Client: The target is an N-acetyltransferase, or possibly one domain of it, from the Terrabacteria group. The binder is a nanobody.

Target sequence: MNEIIALQKYENEAQLAKELIRGFWLAHGDYVITDEEAAENLAAWTDKGHVFYFILKEEIPIGFVHLGSRGAEVDWIEDLFVLPEYQGNGYGSHAIALVEAR

Starting nanobody: QVQLVESGGGSVQAGGSLRLSCAASGTTSSIKAYGWFRQAPGKEREGVAALQTKGGRTYYADSVKGRFTVSLDNAKNTVYLQMNSLKPEDTALYYCAAALERSPFWDEPRRYDYWGQGTQVTVSA

Computed backbone of the complex, before any changes:
Amino acid sequence: MNEIIALQKYENEAQLAKELIRGFWLAHGDYVITDEEAAENLAAWTDKGHVFYFILKEEIPIGFVHLGSRGAEVDWIEDLFVLPEYQGNGYGSHAIALVEAR
Amino acid sequence: QVQLVESGGGSVQAGGSLRLSCAASGTTSSIKAYGWFRQAPGKEREGVAALQTKGGRTYYADSVKGRFTVSLDNAKNTVYLQMNSLKPEDTALYYCAAALERSPFWDEPRRYDYWGQGTQVTVSA
Repeated sequence: MNEIIALQKYENEAQLAKELIRGFWLAHGDYVITDEEAAENLAAWTDKGHVFYFILKEEIPIGFVHLGSRGAEVDWIEDLFVLPEYQGNGYGSHAIALVEAR
Repeated sequence: QVQLVESGGGSVQAGGSLRLSCAASGTTSSIKAYGWFRQAPGKEREGVAALQTKGGRTYYADSVKGRFTVSLDNAKNTVYLQMNSLKPEDTALYYCAAALERSPFWDEPRRYDYWGQGTQVTVSA
């Protein structure tokens, strides 16, 4: 069965993005960051030289990919996160393939 | 631009203590985290400790928890690594690093934008 994964560029969905960022910090940093800390990450990750994409599974947000630049293009994967309940299904690998195909 | 200069390395017997210093200069207000890394001959560079400049949150490798303490003197832009109860396994070249963005992956070298030259720590049995 093929699952449909899509990337959606962040625009103004700050609450959703911050909740995913908080999940990311809990999963990898073993810490629940504050709203202010999440907002600082989101601001840095949507500023010039960075792009934030939601990972959508059939239009449901399940994670994000944060791109930065190592040169002139914003094409370097800095961070990738899939919510724990969606892990182990290949969704992260699919998101990486979509970034590369851009 | 940021420059980092480590000092305080040396030789010590097992059970001893050393305090490493890392003086940061340049655009230090942009630094969001400091990290200490170490590399022994024939081994991969590994994260030892890290500190976030806002809020002071710290992280430690399991092998050094309870023995090492990272701290920051904001007035001097100097980060320290206090190393107590040293073991021969702690022998390595120790590096200071600075990151321009916070990350929960505190122990990944790629997260750090600036690096010092390293200072040698040798612990004899």

Where is the site?

Consultant: It spans the target's helical residues Phe24, Trp25, Glu37, Glu40, Asn41, Ala44 and Trp45, strand residues including Glu78 and Asp79, and loop residues including His28, Tyr31 and Arg70. Structures and outcomes alike come from computation, not from an assay. Numbering runs sequentially along each chain, without an antibody scheme. Substituted residues belong to the binder, their contact partners to the target.

Client: What would you expect Arg110Gln with Arg111Tyr, both in CDR3, to do to binding?

Consultant: Probably weaken it greatly. The arginines form salt bridges with the target's Glu78 and Asp79 respectively, and both hydrogen-bond to the Glu78 backbone. The variant has no reliable pose, plausibly because both charges facing this acidic patch disappear. The starting sequence remains the working design.

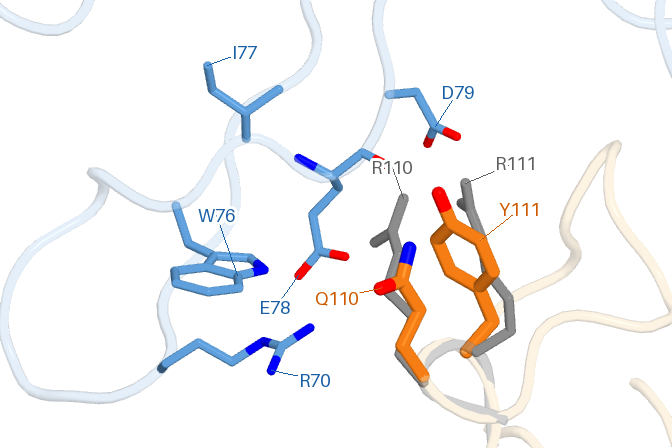
Arg110Gln and Arg111Tyr overlaid on the earlier pose near target Glu78 and Asp79, with old side chains gray, new ones orange and target residues blue. The close-ups each come from a single predicted structure, whose polar contacts are dashed; the discussion ignores those that don't recur across predictions.

Client: Should Lys54Ser in CDR2 and Arg110Trp in CDR3 go into affinity maturation?

Consultant: Yes; they boost predicted binding, and both enter the working design. Ser54 gives up lysine's salt bridges to Glu36 and Glu40 and only grazes Glu37. Trp110 loses the Glu78 salt bridge but lies against Arg70, Trp76 and Glu78, with a backbone hydrogen bond to Arg70. Replacing a positive charge beside the target's Arg70 with a broad ring may help, though this step cannot separate the substitutions.

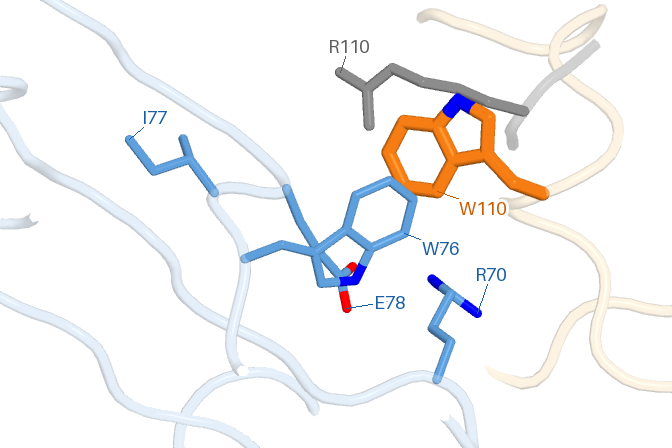
Arg110Trp beside target Arg70, Trp76 and Glu78.

Client: Is Gln52Arg in CDR2 with Arg102Pro in CDR3 worth pursuing?

Consultant: Yes, it is predicted to bind better, so both are kept. Arg52 retains glutamine's contact with Trp25 and adds packing and a backbone hydrogen bond at Glu37, plus a salt bridge to Glu40. Pro102 surrenders its predecessor's bridge to Glu40 but rests against Trp25, Glu40 and Asn41. CDR2 seems to take over the charge pairing while proline may stiffen CDR3. The binder's Tyr59 also settles against Trp25 and Tyr31.

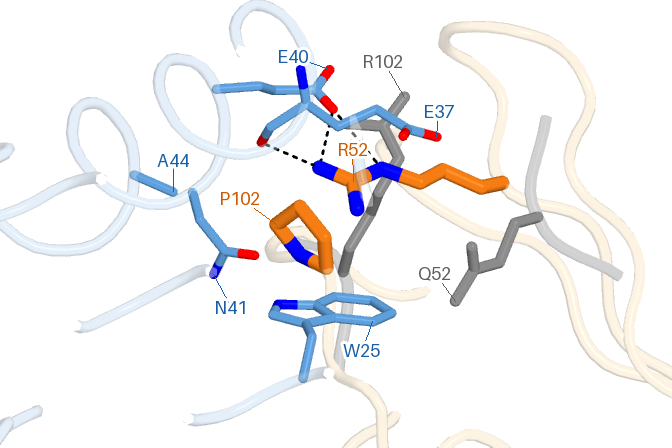
Gln52Arg and Arg102Pro near target Trp25, Glu37, Glu40 and Asn41.

Client: Stronger or weaker with Gly55Ser and Tyr59Trp, both in CDR2?

Consultant: Neither; predicted binding is about equal. Ser55 hydrogen-bonds to Glu37, where glycine has no steady contact. Trp59 keeps tyrosine's packing against Trp25 and Tyr31 and adds a hydrogen bond to Tyr31. The extra contacts bring no evident benefit, and the working design is unchanged.

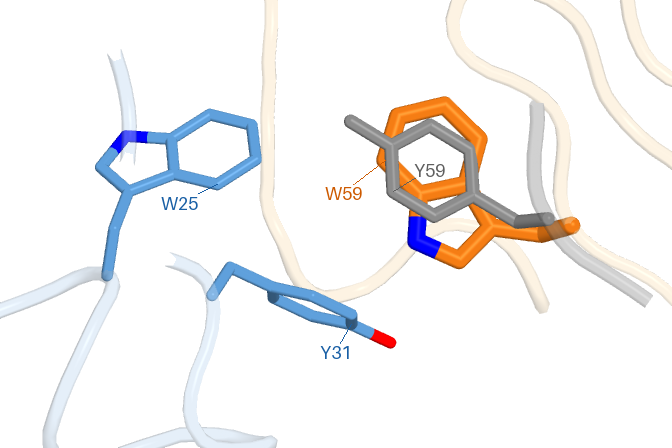
Tyr59Trp beside target Trp25 and Tyr31.

Client: Is Ser54Pro with Arg57Leu, in CDR2, a gain or a loss?

Consultant: Seemingly a large loss, with no dependable pose predicted. Ser54 only brushes the target, but Arg57 bonds to the Val32 backbone, lies against Ile33 and forms a salt bridge with Glu37. Leucine cannot supply those polar contacts, and proline may distort the loop. Neither is kept.

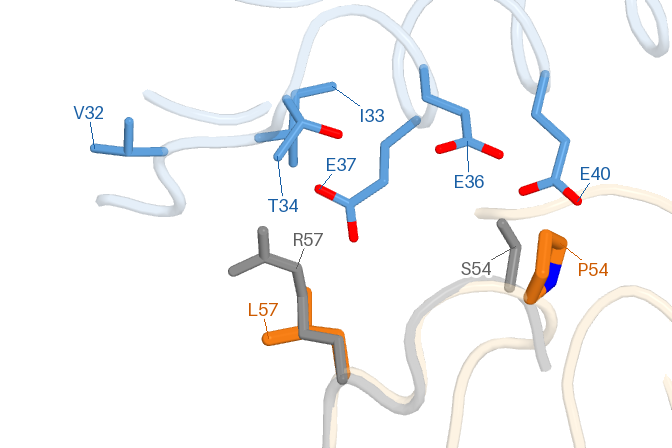
Ser54Pro and Arg57Leu overlaid on the earlier pose near target Val32, Ile33 and Glu37.

Client: Would Lys32Ser in CDR1, with Pro104Leu and Arg111Ala in CDR3, be a step backward?

Consultant: Yes, predicted binding worsens sharply. Lys32 hardly reaches Glu40, whereas Pro104 nestles among Phe24, Trp25, His28 and Tyr31, and Arg111 pairs with Asp79. The model cannot place the variant confidently. Disturbing either the aromatic cluster or the salt bridge could explain that, and all three are dropped.

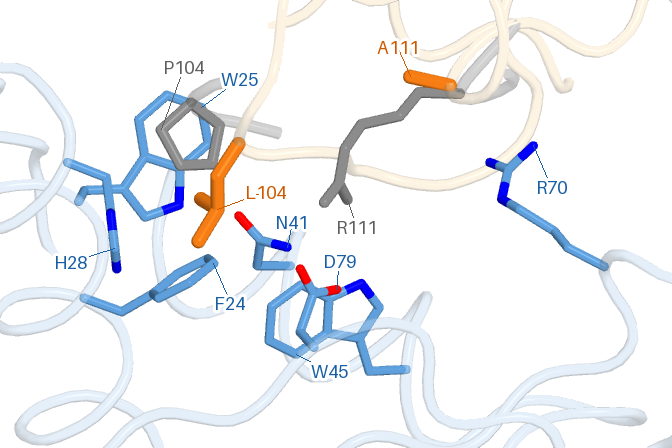
Pro104Leu and Arg111Ala overlaid on the earlier pose near target Phe24, Trp25, His28 and Asp79.

Client: What do you expect from Phe105Arg and Tyr112Phe in CDR3?

Consultant: Probably much weaker binding, so neither stays. Phe105 packs against Phe24 and His28; arginine hydrogen-bonds to His28 but abandons Phe24. Position 112 has no steady contact either way. The lost aromatic packing is the likelier cause, though Tyr112 could support the loop internally.

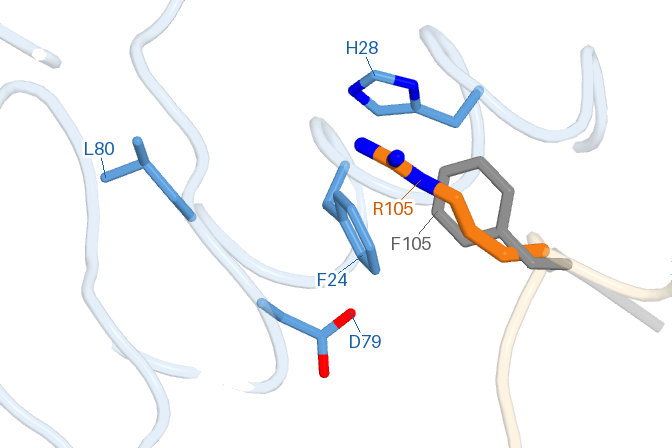
Phe105Arg beside target Phe24 and His28.

Client: Should Tyr59Arg in CDR2 and Glu101Trp in CDR3 go forward?

Consultant: No; they severely undermine predicted binding. Arg59 still reaches Tyr31 but loses Trp25. Trp101 trades glutamate's hydrogen bond to Trp45 and salt bridge to Arg70 for packing against Ala44 and His50. The binder's Arg52 and Pro102 also lose contacts, suggesting a wider shift that outweighs removing a negative charge near the target's Glu78 and Asp79.

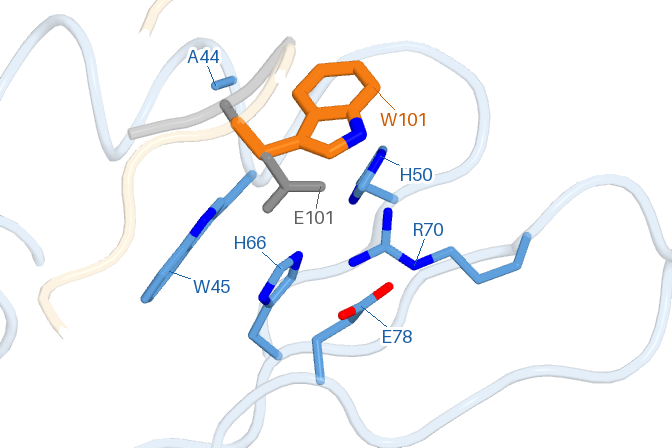
Glu101Trp near target Ala44, Trp45, His50 and Arg70.

Client: Are Arg52Trp and Gly55Ser in CDR2, with Ala99Gly in CDR3, worth pursuing?

Consultant: Yes, the model has them binding better, and all three join the working design. Trp52 packs against Trp25 and Glu37 as arginine does, but meets Glu40 with a hydrogen bond instead of a salt bridge. Ser55 bonds to Glu37, while position 99 makes no steady contact before or after. The binder's Lys32 gains a salt bridge to Glu40, and its Ser54 a hydrogen bond, although its Glu101 loses the bridge to Arg70. Tryptophan plausibly suits a spot offering both an aromatic neighbour and an acid, but its share is not isolated.

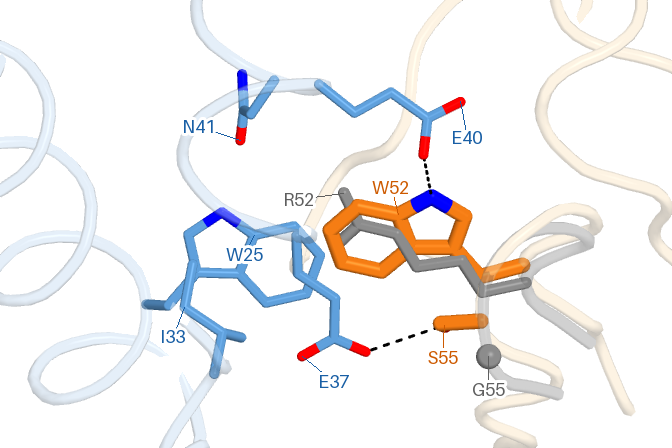
Arg52Trp and Gly55Ser near target Trp25, Glu37 and Glu40.

Client: Stronger or weaker with Tyr59Phe in CDR2 and Arg111Gln in CDR3?

Consultant: Weaker, by prediction, so neither is adopted. Phe59 preserves the packing against Trp25 and Tyr31, but neutral Gln111 loses the Asp79 salt bridge and finds no steady partner. The binder's Pro102 also leaves Trp25, and its Trp110 leaves Glu78. The missing charge is a reasonable suspect, without clearing Phe59.

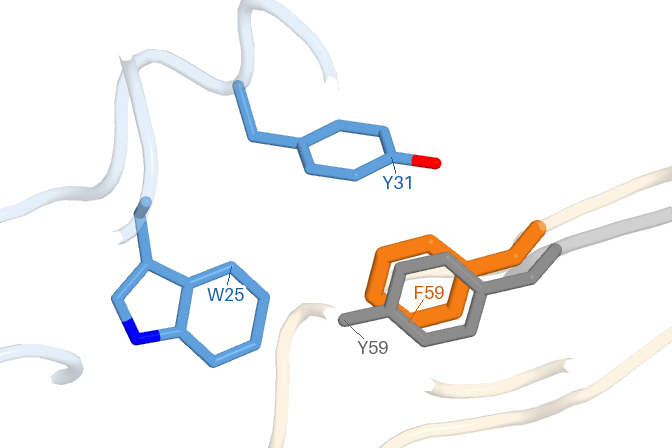
Tyr59Phe beside target Trp25 and Tyr31.

Client: Gain or loss for Ser103Val with Arg111Asn in CDR3?

Consultant: Apparently a heavy loss; no trustworthy pose is predicted, and both are discarded. Ser103 only skims Trp25, while Arg111 holds Asp79. Asparagine is shorter and uncharged, so it cannot reproduce that bridge, and branched valine may also strain the loop.

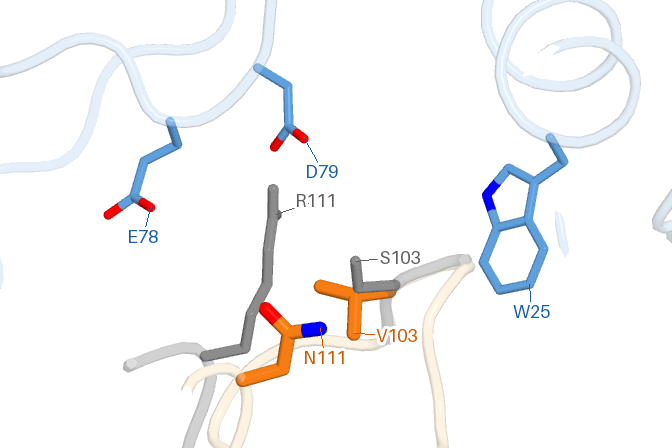
Ser103Val and Arg111Asn near target Trp25, Glu78 and Asp79.

Client: Would Tyr59Asp in CDR2, with Pro104Gly and Phe105Gly in CDR3, set the binder back?

Consultant: Yes, predicted binding falls steeply, and the working design stands. The three original rings together cover the target's Phe24, Trp25, His28 and Tyr31. Aspartate and glycine offer little nonpolar surface, and adjacent glycines probably loosen the loop, which would explain why no convincing pose emerges.

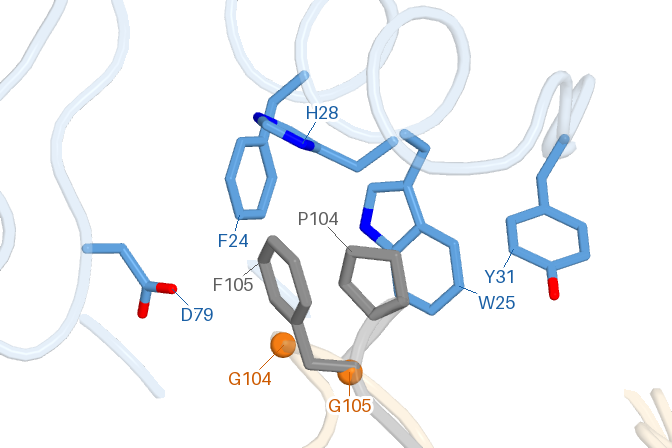
Pro104Gly and Phe105Gly overlaid on the earlier pose near target Phe24, Trp25, His28 and Tyr31.

Client: What should Tyr59Phe in CDR2 do alongside Ser103Gly in CDR3?

Consultant: Probably weaken binding, so both are left out. Phe59 keeps tyrosine's partners, and Gly103, like serine, makes only glancing contact. Elsewhere, the binder's Lys32 loses Glu40 and its Pro102 loses Trp25. That second loss also occurs in the earlier Tyr59Phe step, hinting that the hydroxyl matters indirectly, but the local contacts do not explain the result.

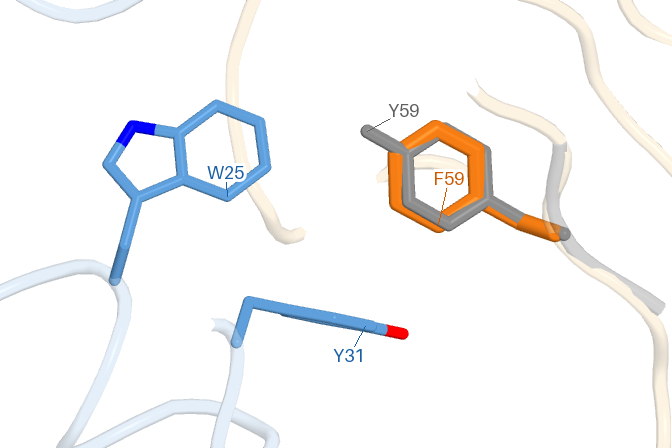
Tyr59Phe against target Trp25 and Tyr31.

Client: Should Ser54Lys in CDR2, with Leu100Ile and Trp110Arg in CDR3, go into maturation?

Consultant: No; they are expected to undermine binding badly. Lys54 replaces serine's hydrogen bond to Glu40 with salt bridges to Glu36 and Glu40. Arg110 swaps packing against Glu78 for a salt bridge, and Ile100 loses leucine's faint touch on Ala44. Meanwhile, the binder's Trp52, Ser55 and Tyr59 each lose a contact. Restoring these two starting residues suggests that extra salt bridges cannot make up for a poorer fit.

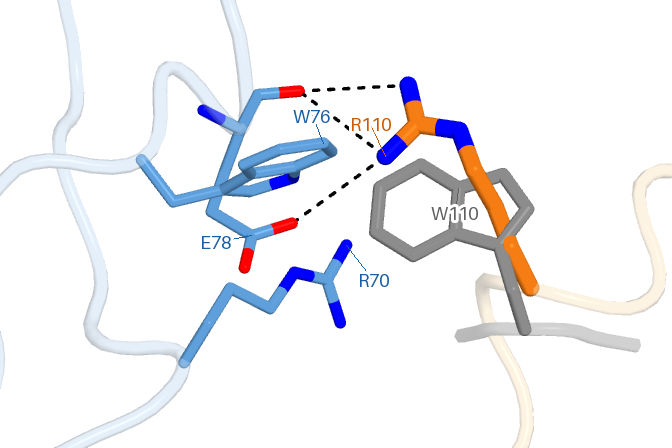
Trp110Arg near target Arg70, Trp76 and Glu78.

Client: Is Pro102Met with Ser103Ile, in CDR3, worth pursuing?

Consultant: No, it is predicted to bind far worse. Met102 keeps proline's contact with Trp25 but exchanges Asn41 for Glu37; Ile103, like serine, scarcely meets Trp25. The binder's Trp52, Ser54 and Ser55 lose their hydrogen bonds to Glu40 or Glu37, so the longer methionine may be crowding CDR2.

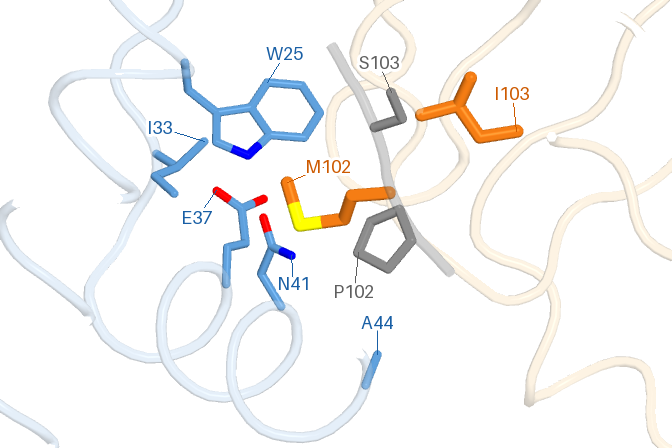
Pro102Met and Ser103Ile near target Trp25, Glu37 and Asn41.

Client: Stronger or weaker with Glu101Asp and Pro102Ser in CDR3?

Consultant: Weaker in the model, and neither is retained. Asp101 keeps the hydrogen bond to Trp45 and gains a salt bridge to Arg70. Ser102 makes a backbone hydrogen bond to Asn41 but loses proline's packing against Trp25 and Asn41, and the binder's Lys32 loses Glu40. Proline's packing and rigidity may be worth more than the new bonds.

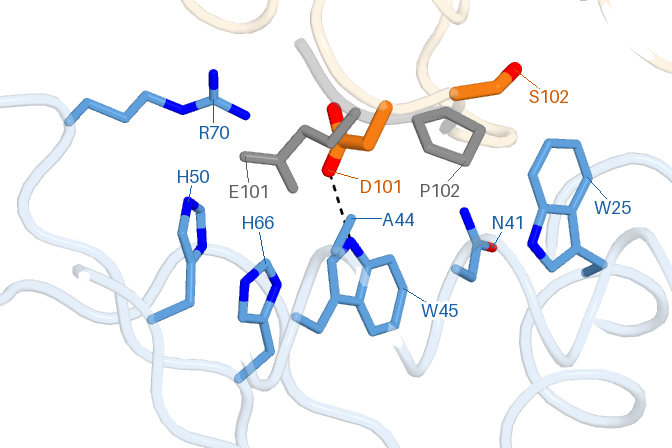
Glu101Asp and Pro102Ser near target Trp25, Asn41, Trp45 and Arg70.

Client: Is Glu101Asp with Arg111Glu, also in CDR3, a gain or a loss?

Consultant: A large predicted loss, so the working design holds. This time Asp101 loses the Trp45 hydrogen bond and only grazes the target. Glu111 loses the Asp79 bridge and has no steady contact. Since aspartate can reach Trp45 in the previous step, reversing the charge facing the target's acidic strand looks the likelier culprit.

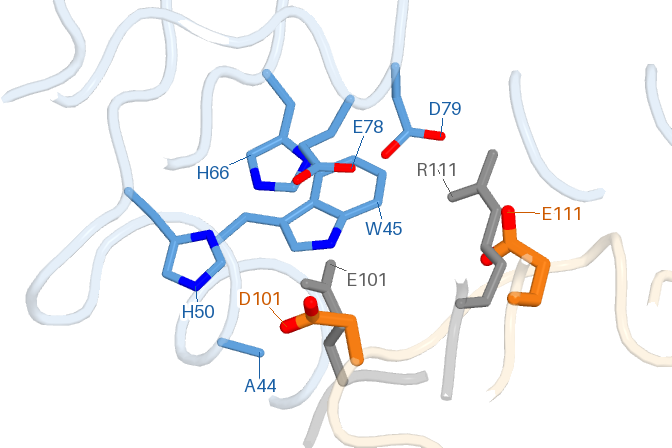
Glu101Asp and Arg111Glu near target Trp45, Glu78 and Asp79.

Client: Would Trp52Leu and Tyr59Trp in CDR2, with Ser103Arg in CDR3, be a step backward?

Consultant: Yes, modelled binding worsens greatly, and none is kept. Leu52 loses tryptophan's contacts with Trp25, Glu37 and Glu40. Trp59 keeps its packing and bonds to Tyr31, as in its earlier, neutral step. Arg103 leaves serine's place near Trp25 to pair with Glu78 and Asp79, while the binder's Glu101 loses Trp45 and its Trp110 loses Glu78. Both the smaller residue at 52 and a displaced CDR3 could contribute.

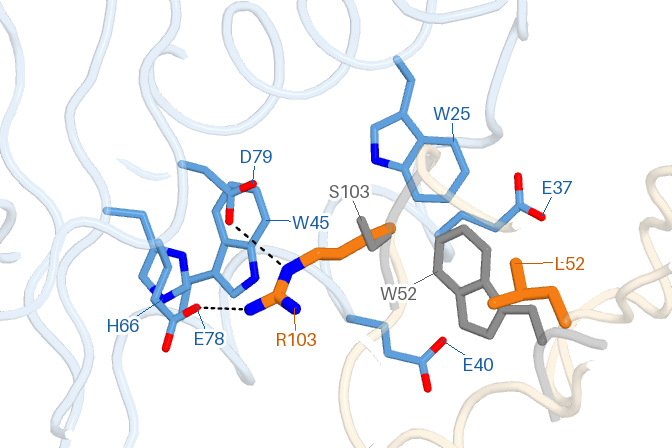
Trp52Leu and Ser103Arg near target Trp25, Glu40, Glu78 and Asp79.

Client: Which design is best overall?

Consultant: The one from step nine, carrying Gln52Trp, Lys54Ser, Gly55Ser, Ala99Gly, Arg102Pro and Arg110Trp relative to the start. Its predicted binding is far better, with a confidently modelled interface.

Final sequence: QVQLVESGGGSVQAGGSLRLSCAASGTTSSIKAYGWFRQAPGKEREGVAALWTSSGRTYYADSVKGRFTVSLDNAKNTVYLQMNSLKPEDTALYYCAAGLEPSPFWDEPWRYDYWGQGTQVTVSA

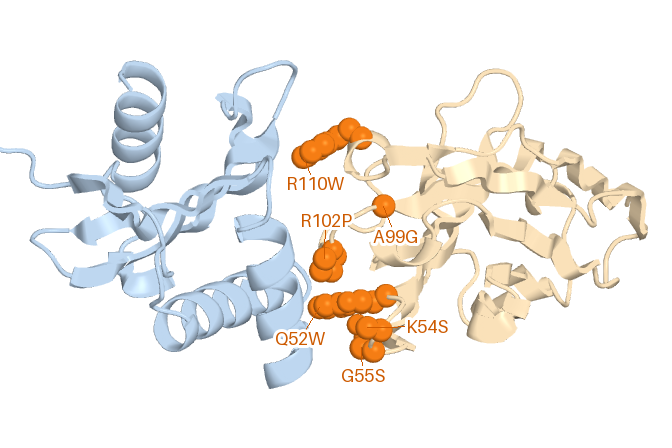
The final complex, with the target pale blue, the binder pale orange and side chains differing from the start as orange spheres.

Client: What does this target want from a binder?

Consultant: The predictions favor rings against the target's Phe24, Trp25, His28 and Tyr31, supplied by the binder's Trp52, Tyr59, Pro102, Pro104 and Phe105. Around the target's Glu37 and Glu40, they favor small hydrogen-bonding serines at binder positions 54 and 55, flanked by positive Lys32 and Arg57. At the target's Glu78 and Asp79, they favor packing from Trp110 and a salt bridge from Arg111, with the binder's Glu101 bonding to Trp45 nearby.

They disfavor replacing Arg111, stripping away those rings, putting bulky residues at binder position 103, or adding salt bridges at the expense of packing. Every step changes several residues, so these preferences for individual positions remain inferences.